Nanobody variants against a Streptomyces acyl carrier protein

Target, acyl carrier protein from an unclassified Streptomyces: MNSENALEAITQVIRQLSEEQDQPIDHDTRLNEDLGLDSLSQIEVITSVEKLLSLTVPDDQVAKIRTVGDIVTVVLALSR

Starting nanobody, numbered sequentially along the chain: EVQLVESGGGLVQAGGSLRLSCVASGIITDGSFMAWYRQPPGNERDWVATIFRGIKVYADSVKGRFTVSRDNAKNTLYLQMNSLEPEDTATYYCWDIDNDIWGQGTLVTVSS

A model of the two together, with the target as the first chain:
């Protein structure tokens, strides 16, 4: 798994879970401020990514996620 | 309760192709996370691919060679395996992630 493939998978999850998201998404995109995702929606995105990629993100890392790039970083670290 | 039955495994020469099927006794929807895993002889189960709605992701070892797909009308998950290598030899399982249900597996043997 590389950064580009991870970003693509995460972006697809966001678009599937929030049909109104047609804006560009990159590593700097903020989940709340740019995408309007509340805390429950952010957890749903992370949970969906975990299922999709066969990963488990530790709870303390979930709490630190603010941007799409933060999810990419965690995914790459867990997928080796 | 959903039960999953894999089929389509067999013996194939390296470079060959097979298509695996996973038929569900209950309804599979686009909203369900479904996956393929494989267990090489004497090893742990390894992730192969996951499908969720229109999203498909693959392990690096199979990307470009394997394609996962779903036919909701037939309650069936597919794995198309092309350019098979001896390292692909394993028992292949489908997994309904949301219900935590596994199939019984189908054996794929790829000979040199």
């Amino acid at each position: 798994m590389n950064s580009e493939n991870a970003l693509e998978a995460i972006t697809q999850v966001i678009r599937q879970l929030s049909e109104e998201q047609d804006q560009p998404i990159d590593h700097d995109t903020r989940l709340n401020e740019d995408l309007g995702l509340d805390s429950l929606s952010q957890i749903e995105v992370i949970t969906s990514v975990e299922k999709l990629l066969s990963l488990t993100v530790p709870d303390d890392q979930v709490a630190k996620i603010r941007t799409v790039g933060d999810i990419v970083t965690v995914v790459l670290a867990l997928s080796r | 309760e959903v039960q999953l039955v894999e089929s389509g495994g067999g013996l194939v020469q390296a470079g060959g192709s097979l298509r695996l099927s996973c038929v569900a006794s209950g309804i599979i929807t686009d909203g369900s996370f479904m996956a393929w895993y494989r267990q090489p002889p004497g090893n742990e189960r390894d992730w192969v691919a996951t499908i969720f709605r229109g999203i498909k992701v693959y392990a690096d070892s199979v990307k470009g060679r394997f394609t996962v797909s779903r036919d909701n009308a037939k309650n069936t998950l597919y794995l198309q395996m092309n350019s098979l290598e001896p390292e692909d030899t394993a028992t292949y399982y489908c997994w309904d992630i949301d219900n935590d249900i596994w199939g019984q597996g189908t054996l794929v043997t790829v000979s040199s």

All structures and effects on binding described here were computed, and none was measured.

Variant 1. What R53F did to predicted binding was strengthen it. In CDR2 of the starting binder, R53 had rested against target Q16 and made a hydrogen bond to its backbone. Phenylalanine gave up that bond but still lay against Q16, and in this model the neighboring binder residue F52 touched target L17. A flat ring may have suited this helical surface better than a flexible, charged chain. The mutation was carried forward, making this the best design so far.

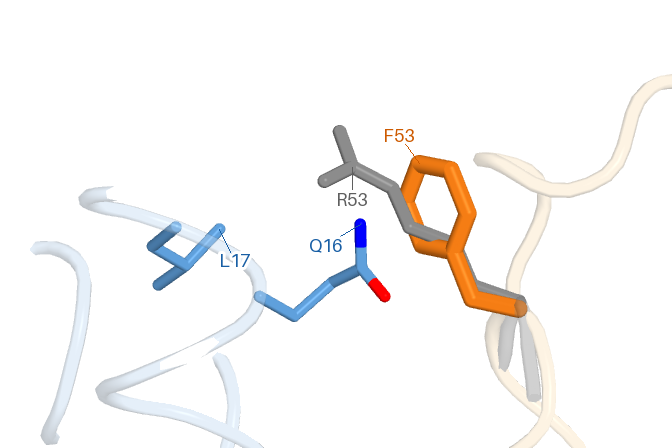
R53F beside target Q16 and L17, with the old side chain in gray, the new one in orange and target residues in blue. The close-ups each come from a single predicted structure, whose polar contacts are dashed; the discussion ignores those that don't recur across predictions.

Variant 2. With F33D, the binder was predicted to bind the target far less readily than the best design so far. F33, in CDR1, had covered target S48, K51 and L52. The variant docked in a different pose, with D33 near the like charge of target D70. Replacing a large nonpolar ring with a small carboxylate probably removed packing that the original pose depended on, and the nearby lysine was evidently no compensation. F33 was retained.

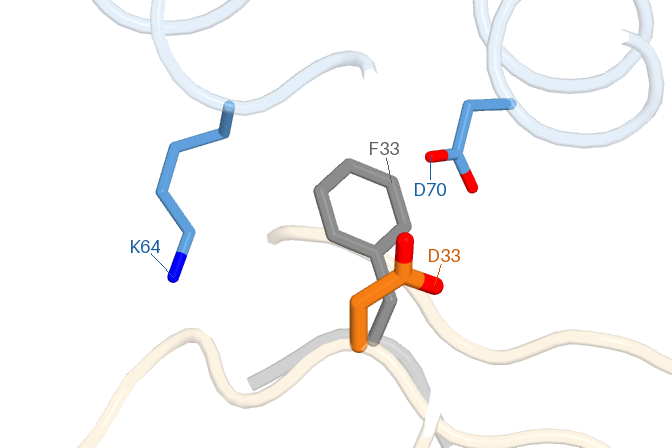
F33D with target K64 and D70, the previous binder superimposed on the new pose.

Variant 3. The F53L variant was predicted to lose a great deal of affinity. Leucine still met target Q16, as the phenylalanine had, but binder F52 lost its contact with target L17. Hydrophobicity alone therefore seemed insufficient at position 53, where the ring may also have helped to position its neighbor in CDR2. The mutation was dropped.

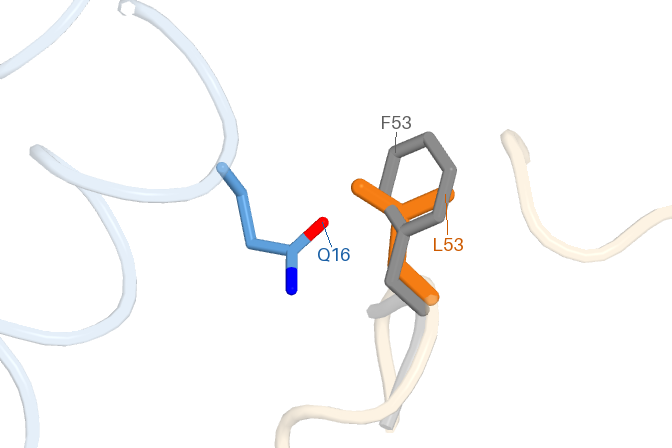
F53L next to target Q16.

Variant 4. Within the binder, the T50I change sharply decreased predicted affinity. T50, in CDR2, had both leaned on target L52 and formed a hydrogen bond to its backbone, whereas the variant could not be placed reliably on the target. Isoleucine keeps the branched shape of threonine but is larger and lacks the hydroxyl, so a lost bond, crowding or both could have been responsible. T50 stayed.

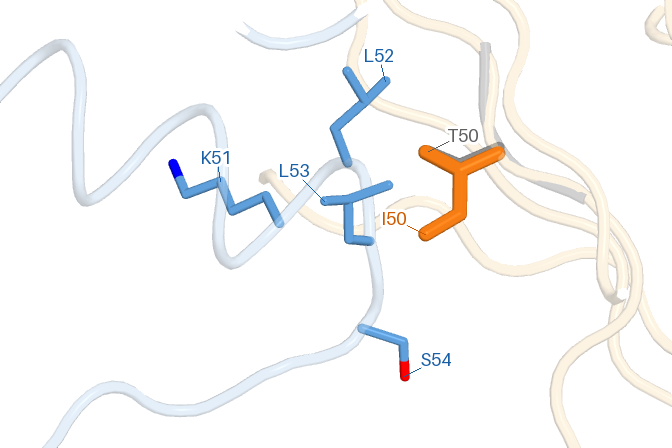
T50I near target K51, L52, L53 and S54, the variant overlaid on the earlier pose.

Variant 5. The effect of F53N was to weaken modelled binding. Asparagine kept the contact with target Q16 and added a hydrogen bond to it, but binder F52 again came away from target L17. The new polar interaction apparently did not make up for the missing ring, perhaps because an exposed amide can bond just as well to water. The mutation was not kept.

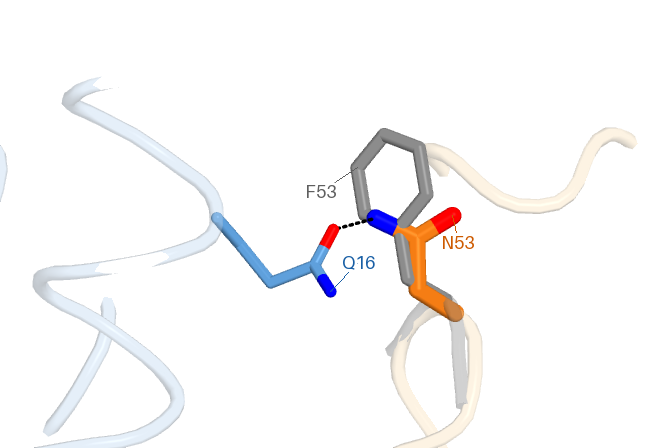
F53N alongside target Q16.

Variant 6. Carrying F53W, the binder was expected to bind about as readily as before. Tryptophan lay against target Q16 just as phenylalanine had, and it found no additional partner. This fitted the idea that position 53 favored an aromatic face, with little to gain from a larger one. The best design so far kept F53.

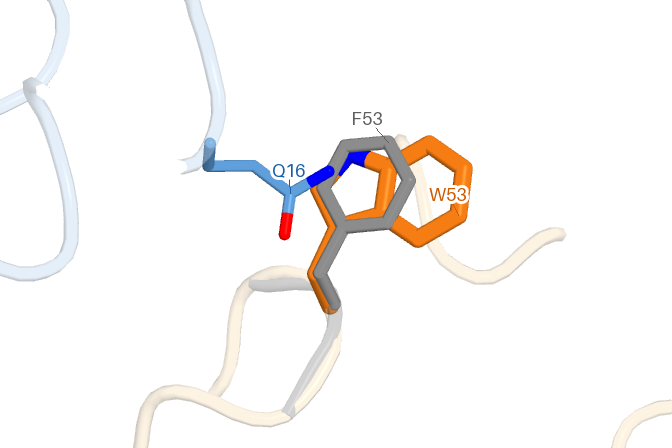
F53W and target Q16.

Variant 7. The D98Q variant suffered a large loss of predicted affinity. D98, in CDR3, had formed a salt bridge with target K51, and with glutamine in its place the model reached no dependable binding arrangement. Glutamine is polar but longer and uncharged, which suggested that the charge pairing helped to hold CDR3 against the target in this design. D98 was retained.

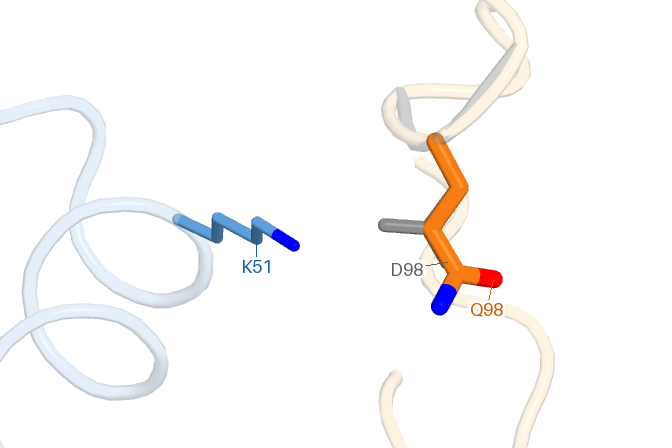
D98Q near target K51, the variant superimposed on the earlier pose.

Variant 8. The F52A change in the binder decreased its computed affinity. The CDR2 phenylalanine had reached target L17, while alanine only grazed target L52. A hydrogen bond appeared elsewhere, between binder K63 and target N5, but did not offset the change. Position 52 seemed to need enough bulk to reach the target's nonpolar surface, and the mutation was discarded.

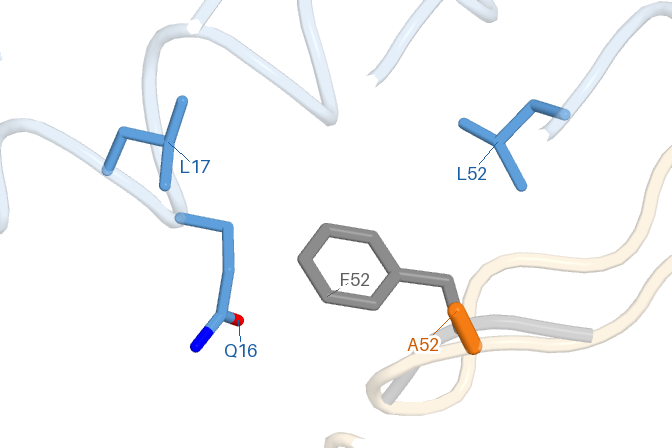
F52A with target Q16, L17 and L52.

Variant 9. What F53M did to predicted binding was weaken it. Methionine touched target Q16, as phenylalanine had, so the contacts did not explain the difference. Taken together, the variants at this position pointed to side-chain shape: both aromatic residues fared better than arginine, leucine, asparagine or methionine, although all of them reached Q16. F53 remained in place.

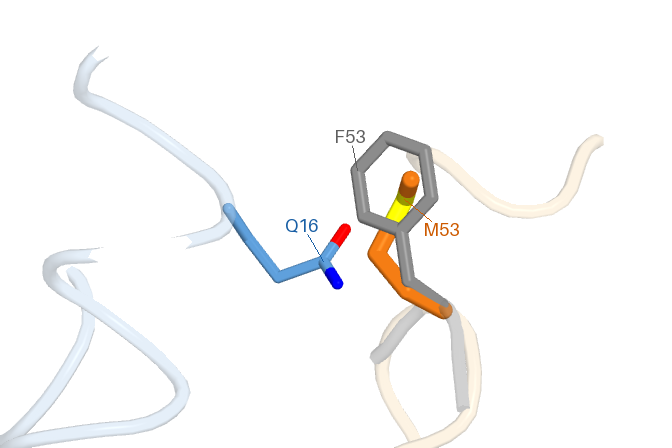
F53M beside target Q16.

Variant 10. Given F33L+V57I, the binder was predicted to bind far less readily. F33 had sat over target S48, K51 and L52, and V57, in CDR2, against target L52 and L53. The double mutant yielded no trustworthy pose. Both mutations preserved hydrophobicity, but one removed a ring and the other added a carbon, so the fit around target L52 may have been sensitive to shape. Their effects could not be separated, and neither was kept.

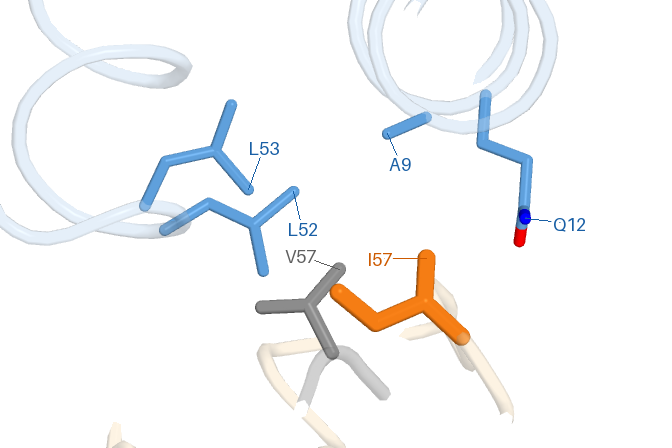
V57I among target A9, Q12, L52 and L53.

Variant 11. The I55G variant was expected to lose much of its affinity. I55, in CDR2, had nestled against target Q12, V13 and L52, bridging two helical segments. With glycine there, the binder's position on the target became uncertain. Removing the side chain probably left a nonpolar gap and may also have made the loop more mobile. I55 was retained.

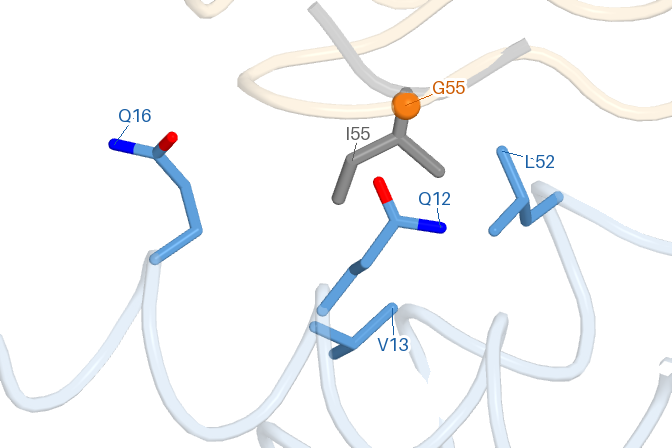
I55G near target Q12, V13, Q16 and L52, the variant overlaid on the earlier pose.

Variant 12. In the binder's CDR3, the I97Y change lowered predicted affinity. Isoleucine had rested on target K51, whose long carbon chain offers a nonpolar surface beneath the charged tip. Tyrosine rested on the same residue and gained no new interaction. The contacts gave no clear reason for the decline, and the mutation was set aside.

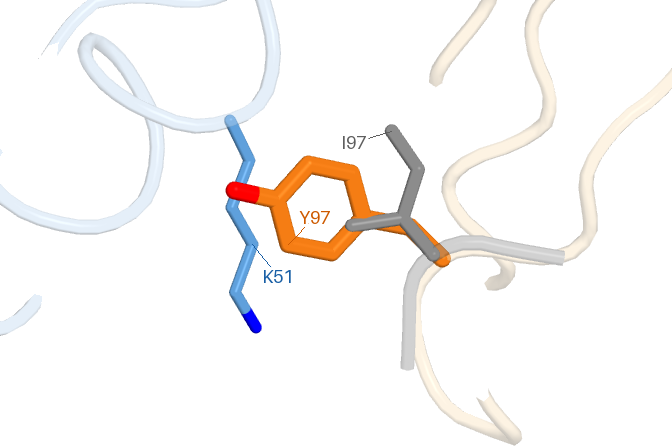
I97Y next to target K51.

Variant 13. The effect of F52W was to strengthen modelled binding. Where phenylalanine had touched only target L17, tryptophan spread across target V13, Q16, L17 and S48. Binder I55 lost its contact with V13 as the larger ring took up that surface. The order of alanine, phenylalanine and tryptophan at position 52 suggested that this site rewarded a broad side chain able to span both helical segments. F52W joined R53F in the best design so far.

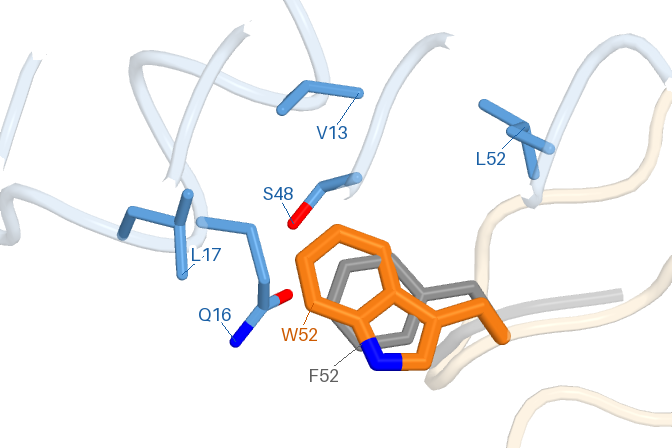
F52W among target V13, Q16, L17, S48 and L52.

Variant 14. With G31N, the binder was predicted to bind much as the best design so far did. Neither the glycine nor the asparagine at this CDR1 position made a persistent contact with the target. The added amide presumably remained in solvent, with little influence on the interface. The mutation was not carried forward.

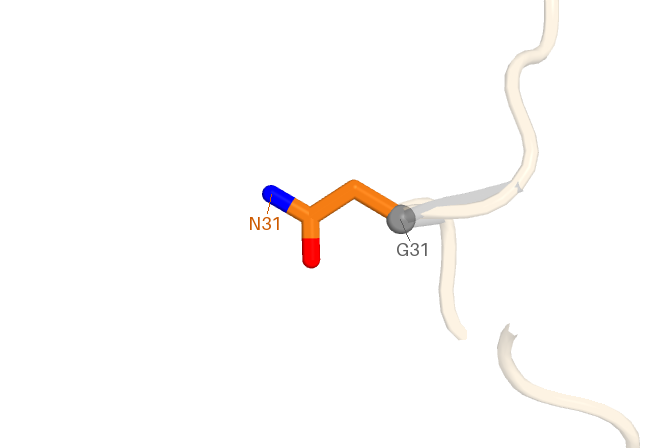
G31N, with no target residue close enough to be shown.

Variant 15. The I55M variant lost predicted affinity. In the design containing W52, I55 had touched target Q12 and L52; methionine kept both and also reached target V13 and Q16. The wider reach thus did not account for the outcome. One possibility was that compact, branched isoleucine filled the site better than a flexible chain extending onto surface already covered by binder W52. I55 stayed.

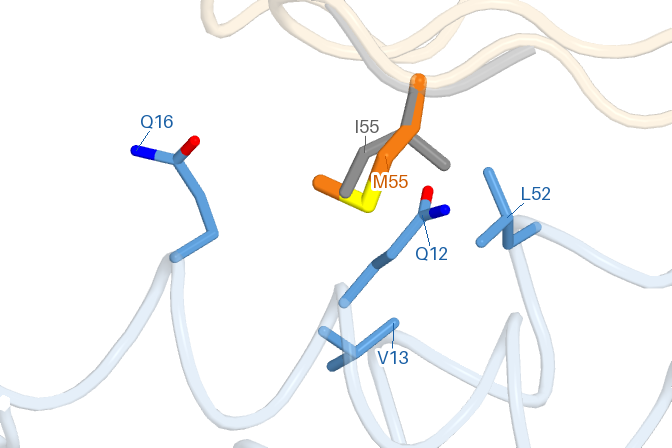
I55M with target Q12, V13, Q16 and L52.

Variant 16. Within the binder, the F53M+I97R change greatly decreased computed affinity. F53 had lain against target Q16 and I97 against target K51, and with both replaced no credible pose emerged. F53M had already been unfavorable by itself in an earlier design, and arginine could have brought a repelling positive charge toward K51. Since I97R was not tried alone, its share of the loss remained unknown. Both mutations were dropped.

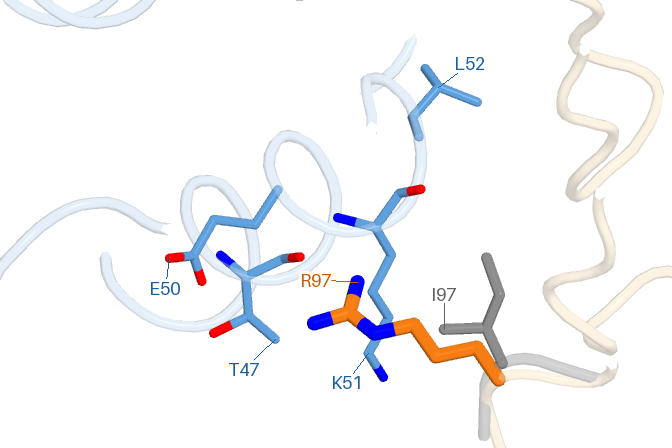
I97R near target T47, E50, K51 and L52, the variant superimposed on the earlier pose.

Variant 17. What I97W+D100Q did to predicted binding was strengthen it. In CDR3, W97 kept the packing against target K51 that isoleucine had provided and added a hydrogen bond to the K51 backbone, an interaction open to the indole NH. Position 100 had no lasting target contact as either aspartate or glutamine. Binder D98 lost its salt bridge to K51, so that pairing appeared dispensable in this setting. The new bond offered a plausible explanation, but neither mutation was tried alone, and the removal of a negative charge at position 100 may also have mattered. Both were carried forward.

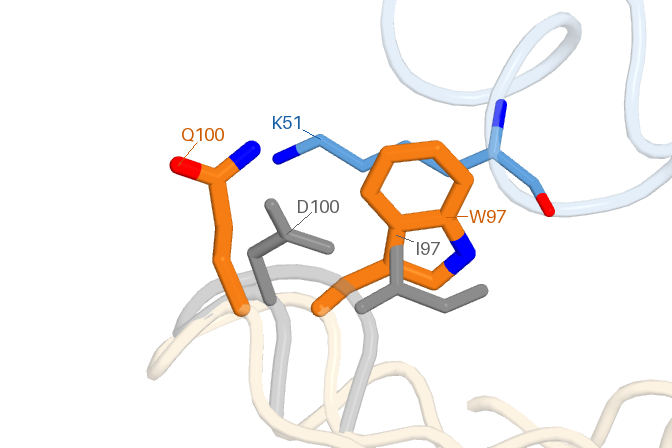
I97W+D100Q, shown with target K51.

The best design overall was variant 17, which carried F52W+R53F+I97W+D100Q. It was predicted to bind far better than the starting nanobody, and its interface was modelled with confidence.

Final nanobody: EVQLVESGGGLVQAGGSLRLSCVASGIITDGSFMAWYRQPPGNERDWVATIWFGIKVYADSVKGRFTVSRDNAKNTLYLQMNSLEPEDTATYYCWDWDNQIWGQGTLVTVSS

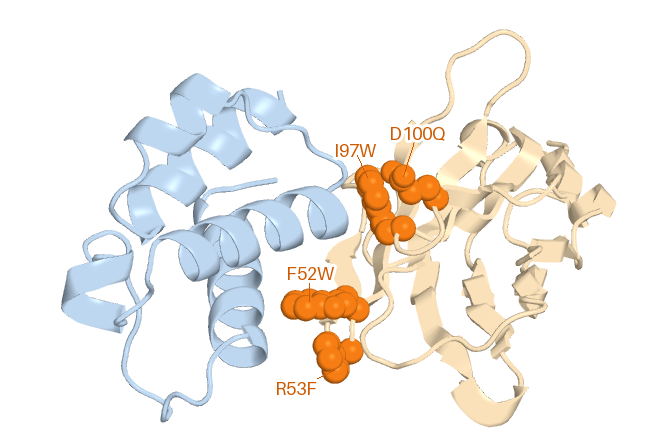
The whole final complex, with the target in pale blue, the binder in pale orange and the side chains that differ from the start as orange spheres.

On this target, the predictions favored close, mostly nonpolar packing over two helical segments, Q12 to L17 and S48 to L53, supported by hydrogen bonds to the target backbone. Target L52 was central, contacted by binder F33, T50, I55 and V57. The preferred binder residues there were a ring at 33, a small hydroxyl-bearing side chain at 50 and branched isoleucine at 55, while V57 was only ever changed together with F33. Binder position 52 did best with tryptophan spanning target V13, Q16, L17 and S48, and position 53 with either phenylalanine or tryptophan against target Q16.

At target K51, the predictions favored a CDR3 partner: first I97 with the D98 salt bridge, and later W97, accompanied by Q100, with packing and a backbone hydrogen bond. The binder framework completed the interface, with Y37 bonded to target S54, W47 against target L53 and S54, and D60 bonded to the backbone of target M1, though none of these was varied.

The predictions argued against aspartate at binder position 33, isoleucine at 50, alanine at 52, the nonaromatic residues tried at 53, glycine or methionine at 55, tyrosine at 97, and neutralizing D98 while CDR3 relied on its salt bridge. An added contact or hydrogen bond did not guarantee a gain in predicted affinity, and the shape of the side chain appeared to matter at least as much.